The starting design was a 112-residue nanobody directed at a bacterial type II toxin-antitoxin system toxin of the RelE/ParE family.

Target sequence: MKLRFLEPAEAEMMEAAAYYEVQVERLGTNFLDIIEAAVAEIIENPGTWPKNELGIQRRLVRRFPYSILYAVHEDEVIITAIMHQKQKPRYWIGRL

Starting sequence: EVQLVESGGGLVQAGGSLRLSCVASGIISKFSTLAWYRQPPGNERDWVATIFRSITMYADSVKGRFTVSRDNAKNTLYLQMNSLEPEDTATYYCWDNSAQIWGQGTLVTVSS

Predicted complex (target, then binder):
Amino acid sequence: MKLRFLEPAEAEMMEAAAYYEVQVERLGTNFLDIIEAAVAEIIENPGTWPKNELGIQRRLVRRFPYSILYAVHEDEVIITAIMHQKQKPRYWIGRL
Amino acid sequence: EVQLVESGGGLVQAGGSLRLSCVASGIISKFSTLAWYRQPPGNERDWVATIFRSITMYADSVKGRFTVSRDNAKNTLYLQMNSLEPEDTATYYCWDNSAQIWGQGTLVTVSS
Repeated sequence: MKLRFLEPAEAEMMEAAAYYEVQVERLGTNFLDIIEAAVAEIIENPGTWPKNELGIQRRLVRRFPYSILYAVHEDEVIITAIMHQKQKPRYWIGRL
Repeated sequence: EVQLVESGGGLVQAGGSLRLSCVASGIISKFSTLAWYRQPPGNERDWVATIFRSITMYADSVKGRFTVSRDNAKNTLYLQMNSLEPEDTATYYCWDNSAQIWGQGTLVTVSS
């Protein structure tokens, strides 16, 4: 199973990690490790988390106010957003 | 048990370049988040750069001048530092988040 981040999702992840790292030393690296573990679980069992009518699935990220939004297309997991819980619902829809 | 050893520090003229290496005594997971930090004399340790898989991130103060990279075959993390400024003077530390370990540090001194 292949993995790809859409550019906006990658930017969101990088911005969040940098924000946390500036606040508390190594909090950004902890955020990224939690994202890595969550993505690894998604790759292993891509159908596990809830899916909406557009085929986009959402997984909560533990310890941080974020969700991972993704789609499965053929043999690829595509991360469409690293979504902060305060973002407007469906702000990511233009990325599809 | 993994140990990290930094090298490549030294005295360099402003505008110069250095390449730091951080060599692990054991295997570094290719999925571990690896990072560089630095501690300027008399100041707190600051974040410099992070590498997560193939994705790199930089503190604003070093963007465009520093490049972080990893060679998984050699268990080595690198920091290429270009256009060095006196404000880059610090002890540079590598961090392996999966192993939860620091290196011992390598001193970089940038003279004007």

Structures and outcomes were computed rather than measured, with each effect resting on an assessment of a predicted interface. Numbering is sequential along each chain.

The nanobody lay across an acidic, largely helical surface. Its CDR2 residues Phe52, Ile55 and Met57 covered a hydrophobic patch around target Met13, Met14 and Leu32. Binder Thr33 and Asn97 hydrogen-bonded to target Asp33, while the framework met the target's Glu25–Arg26 loop.

## Candidate 1

Thr33Asn + Phe52Leu + Arg53Pro + Ile55Asn replaced residues touching target Asp33, Met13, Glu36 and Met14, respectively. With these swaps, predicted binding appeared greatly diminished. No reliable pose emerged, possibly because hydrophobic cover was lost or proline distorted CDR2.

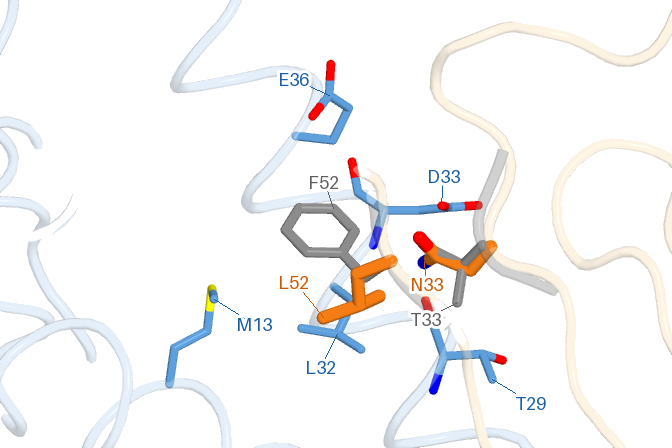
Thr33Asn + Phe52Leu overlaid on the earlier pose near target Leu32 and Asp33, with old side chains gray, new ones orange and target residues blue. The close-ups each come from a single predicted structure, whose polar contacts are dashed; the text counts only contacts that most of the models share.

## Candidate 2

Arg53Gly + Ile55Val + Met57Leu + Ser98Arg altered a salt bridge to target Glu36, two contacts with Met14 and a marginal one with Asp33. The expected effect was much weaker binding. The binder's placement was uncertain; glycine may have loosened CDR2.

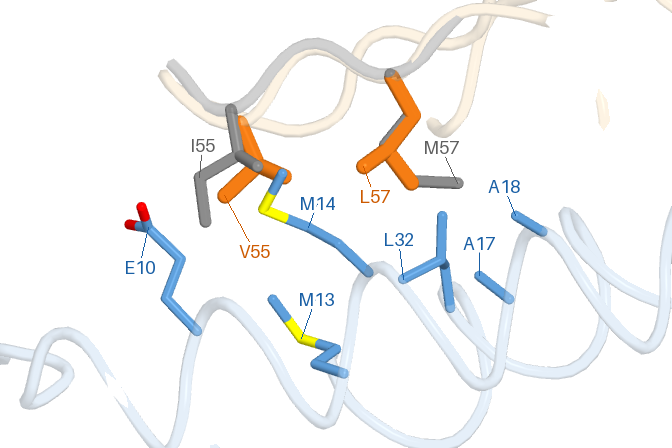
Met57Leu + Ile55Val overlaid on the earlier pose near target Met14 and Ala17.

## Candidate 3

Phe31His + Thr33Ser + Thr50Tyr + Trp95Ile changed residues meeting target Glu36, Asp33, Thr29 (lightly) and Arg26, respectively. The starting design was predicted to remain the far better binder. No dependable pose formed, perhaps because tyrosine crowded the helix.

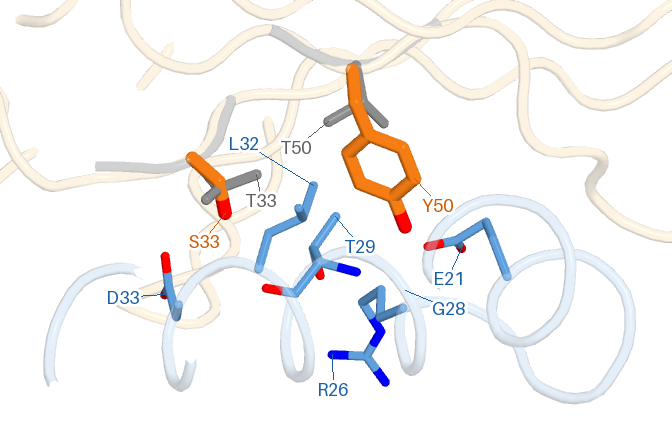
Thr33Ser + Thr50Tyr overlaid on the earlier pose near target Thr29 and Leu32.

## Candidate 4

Arg53Tyr + Met57Leu replaced the arginine paired with target Glu36 and the methionine lying on Met14, Ala17, Ala18 and Leu32. Modelled affinity increased greatly, making this the current lead.

The pose shifted. Tyr53 met target Phe5 and Glu10, Leu57 lay against Ala17, Glu21, Gly28, Thr29 and Leu32, and binder Phe31 moved from target Glu36 to Leu3. Broader nonpolar packing plausibly outweighed the lost salt bridge, though neither swap was tested alone.

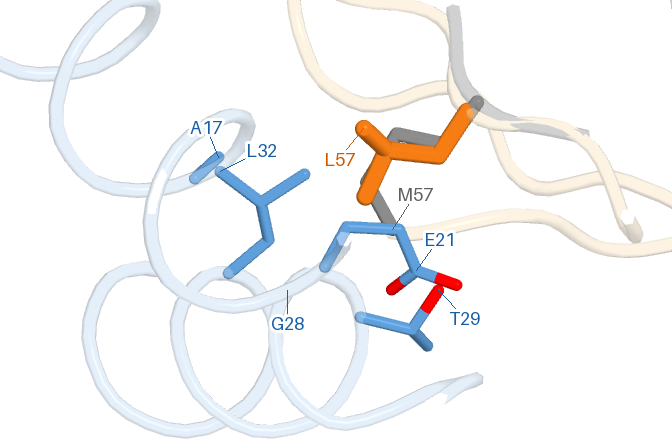
Met57Leu near target Ala17 and Leu32, with the old binder overlaid on the new pose.

## Candidate 5

Thr33Lys + Phe52Lys + Ser54Arg + Ile55Phe altered a light contact with target Asp33, a hydrogen bond from Ser54 to target Glu10, and two residues on the hydrophobic patch. The computed effect was strongly unfavorable. No pose was trustworthy, and burying lysine at position 52 was one likely cost.

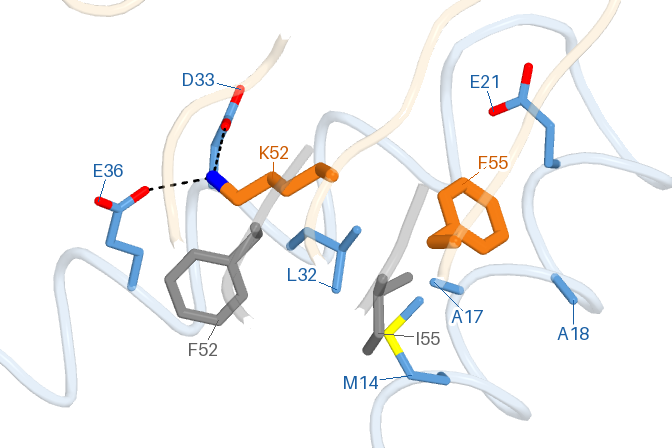
Ile55Phe + Phe52Lys near target Met14 and Leu32.

## Candidate 6

Ser32Lys + Tyr53Val + Ser98Arg + Ala99Arg replaced two serines grazing target Glu36, the tyrosine on Phe5 and Glu10, and an alanine without steady contact. Predicted binding appeared enhanced, and this became the current lead.

Val53 lay against target Glu10 and Met13, and Arg98 against Glu36. Added positive charge probably suited the acidic surface, although its share could not be separated from valine's.

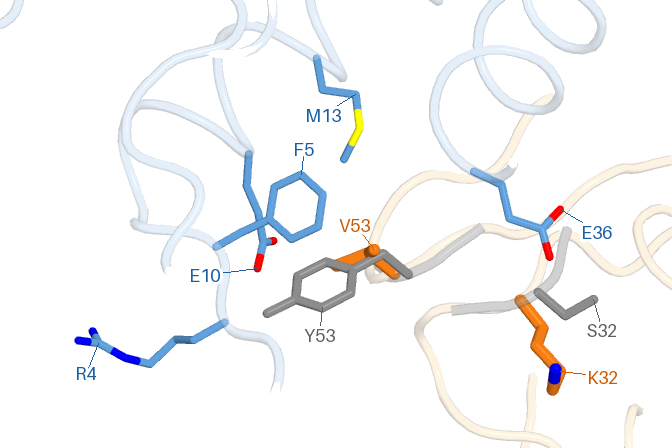
Tyr53Val + Ser32Lys near target Glu10, Met13 and Glu36.

## Candidate 7

Ile55Val + Gln100Lys changed an isoleucine on target Met13, Met14 and Leu32 and a glutamine with no stable partner. Binding was expected to be neither stronger nor weaker, so the current lead stayed. Val55 kept all three contacts, suggesting that one methyl group was dispensable, while Lys100 found no partner.

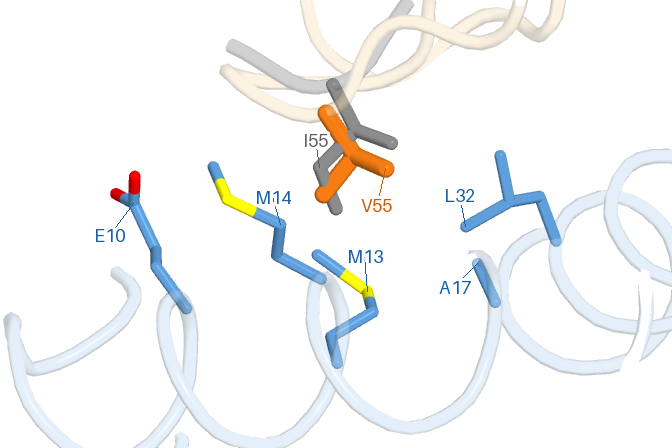
Ile55Val near target Met13, Met14 and Leu32.

## Candidate 8

Ile55Arg + Tyr58Phe replaced the same isoleucine and a tyrosine brushing target Glu21. The current lead was predicted to remain much the better binder. Arg55 met target Glu10, Ala11 and Met14 but left Met13 and Leu32, and Phe58 had no steady contact. A charged side chain probably suited this hydrophobic site poorly.

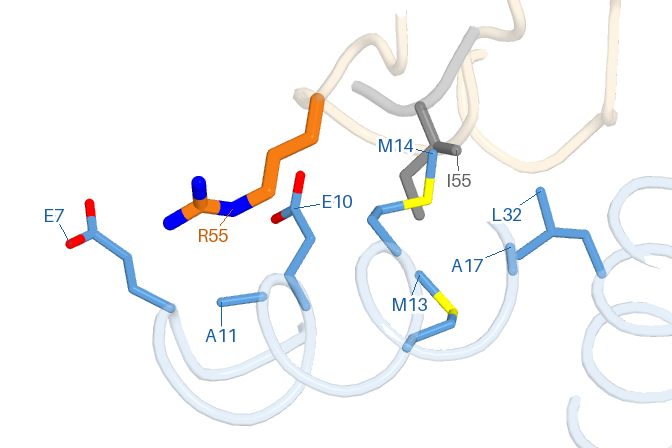
Ile55Arg near target Glu10, Ala11 and Met14.

## Candidate 9

Phe52Trp + Ile55Ala + Ala59His + Arg98Tyr changed two residues on the hydrophobic patch, one grazing target Glu25 and one against Glu36. Modelled affinity fell sharply below the current lead's. No reliable pose emerged; enlarging one patch residue while shrinking another may have spoiled the fit.

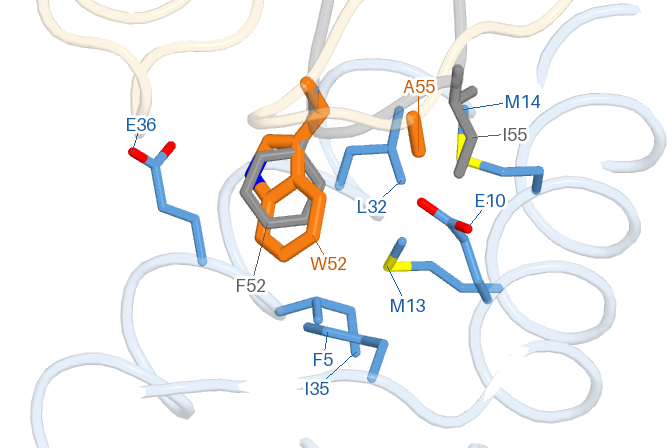
Phe52Trp + Ile55Ala near target Met13, Met14 and Ile35.

## Candidate 10

Leu57Ser + Ala59Asn replaced the leucine set among target Ala17, Glu21, Gly28, Thr29 and Leu32 and the alanine near Glu25. The computed effect was strongly unfavorable. The binder adopted a different pose, with Ser57 merely skimming the target's N-terminus, which suggested that leucine had helped anchor it.

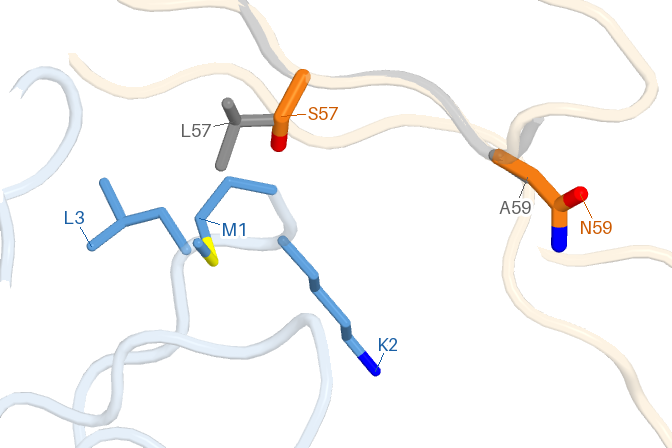
Leu57Ser + Ala59Asn with target Met1, Lys2 and Leu3, the old binder overlaid on the new pose.

## Candidate 11

Ile28Thr + Ile55Val changed a CDR1 residue lacking steady contact and the isoleucine on target Met13, Met14 and Leu32. Predicted binding appeared enhanced, and both swaps were carried forward.

Val55 kept those partners and Thr28 gained none. Binder Thr33 gained a hydrogen bond to target Asp33, and binder Asp60 left the like-charged target Glu25, as it also had in candidate 7. That comparison pointed toward Thr28, but direct contacts did not explain the gain.

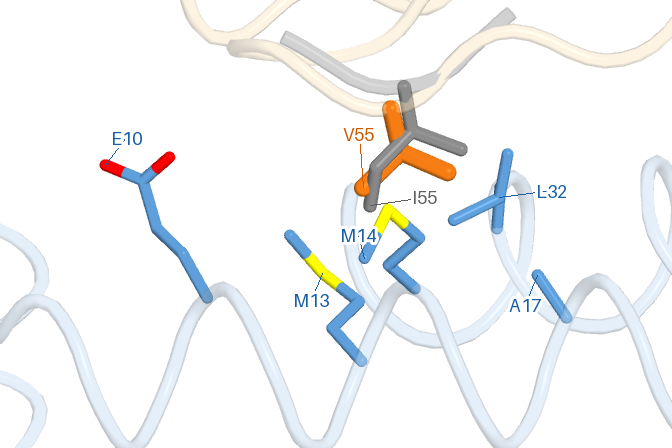
Ile55Val beside target Met13, Met14 and Leu32.

## Candidate 12

Ser29Ile + Lys30Glu replaced two CDR1 residues without lasting target contacts. The expected effect was stronger binding, making this the current lead.

Neither new residue engaged the target, but binder Phe52 reached target Phe5, Arg98 reached Ala37, and Arg99 formed a salt bridge with Glu36. The benefit was presumably indirect, perhaps through loop shape.

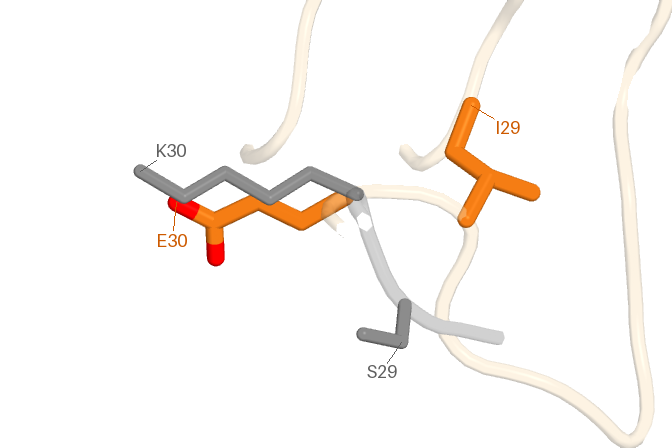
Ser29Ile + Lys30Glu, with no target residue near enough to draw.

## Candidate 13

Phe52Met + Arg98Ala removed the ring contacting target Phe5, Met13, Leu32, Ile35 and Glu36, and an arginine salt-bridged to Glu36. The current lead was predicted to bind far better. The pose was uncertain, and either the lost ring or the lost charge could have been responsible.

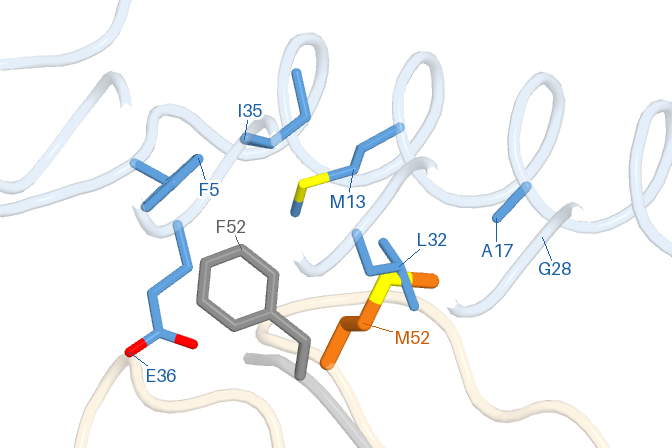
Phe52Met overlaid on the earlier pose near target Phe5, Met13 and Ile35.

## Candidate 14

Phe52Tyr + Asn97Tyr altered the same ring and the asparagine hydrogen-bonded to target Asp33. Modelled affinity decreased greatly. No dependable pose remained, possibly reflecting a buried hydroxyl at position 52 or excess bulk at 97.

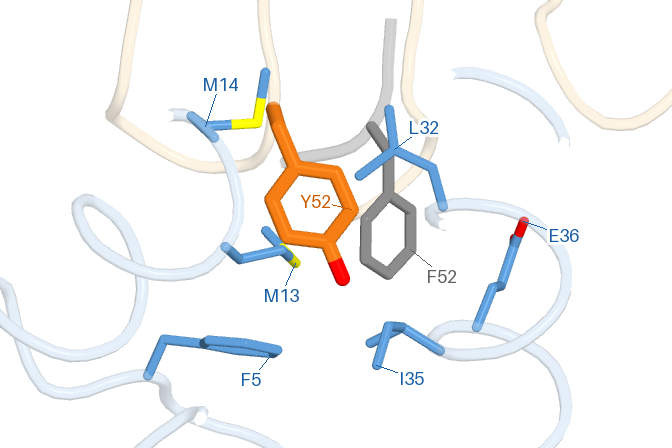
Phe52Tyr near target Met13, Leu32 and Ile35.

## Candidate 15

Thr33Ile + Ser54Asn replaced residues hydrogen-bonded to target Glu36 and Glu10, respectively. The computed effect was unfavorable. Both new residues still touched the target, but of those bonds only the backbone one to Glu36 survived, and binder Thr50 lost its bond to target Thr29. Packing apparently did not compensate for the missing hydroxyls.

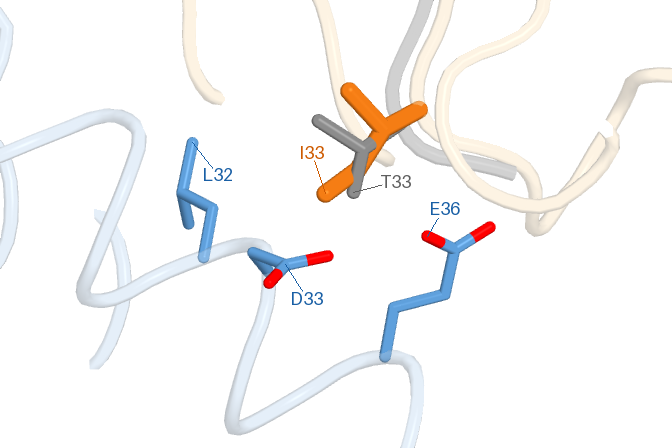
Thr33Ile near target Leu32, Asp33 and Glu36.

## Candidate 16

Val55Ile + Leu57Trp enlarged the valine on target Met13, Met14 and Leu32 and the leucine on Ala17, Glu21, Gly28 and Leu32. Predicted binding appeared greatly diminished. No reliable pose emerged. Since earlier leads had accommodated Ile55, tryptophan's bulk was the likelier cause.

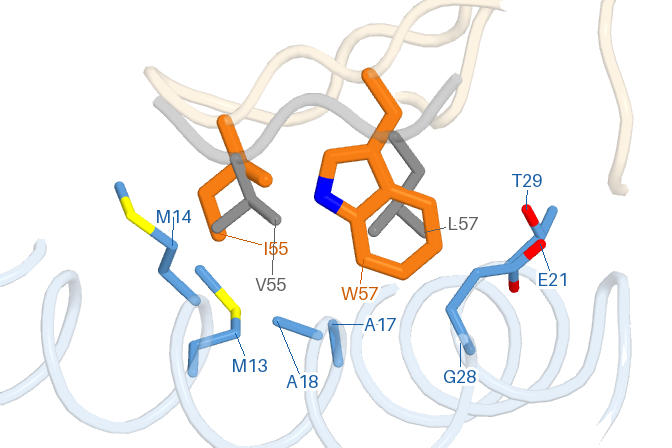
Leu57Trp + Val55Ile near target Met14, Ala17 and Gly28.

## Final design

Candidate 12 was the best overall and was predicted to bind far better than the start. It carried Ile28Thr + Ser29Ile + Lys30Glu + Ser32Lys + Arg53Val + Ile55Val + Met57Leu + Ser98Arg + Ala99Arg.

Final sequence: EVQLVESGGGLVQAGGSLRLSCVASGITIEFKTLAWYRQPPGNERDWVATIFVSVTLYADSVKGRFTVSRDNAKNTLYLQMNSLEPEDTATYYCWDNRRQIWGQGTLVTVSS

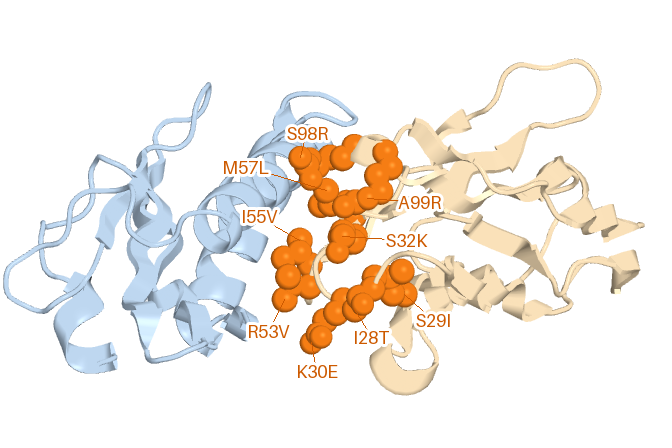
The final complex, with the target pale blue, the binder pale orange and side chains differing from the start as orange spheres.

The predictions favored a closely fitted hydrophobic CDR2: phenylalanine at binder position 52 against target Phe5, Met13, Leu32 and Ile35, valine at 53, valine or isoleucine at 55, and leucine at 57. Around this core they favored small hydrogen-bonding residues, with binder Thr33, Thr50, Ser54 and Asn97 meeting target Glu36, Thr29, Glu10 and Asp33, respectively. Arginines at 98 and 99 complemented target Glu36, and binder positions 28–30 seemed to help indirectly.

The predictions disfavored candidates that replaced Phe52, put charge at 55, made 57 much smaller or larger, or removed the hydroxyls at 33 and 54. Because every candidate combined several swaps, these preferences for individual positions remain inferences.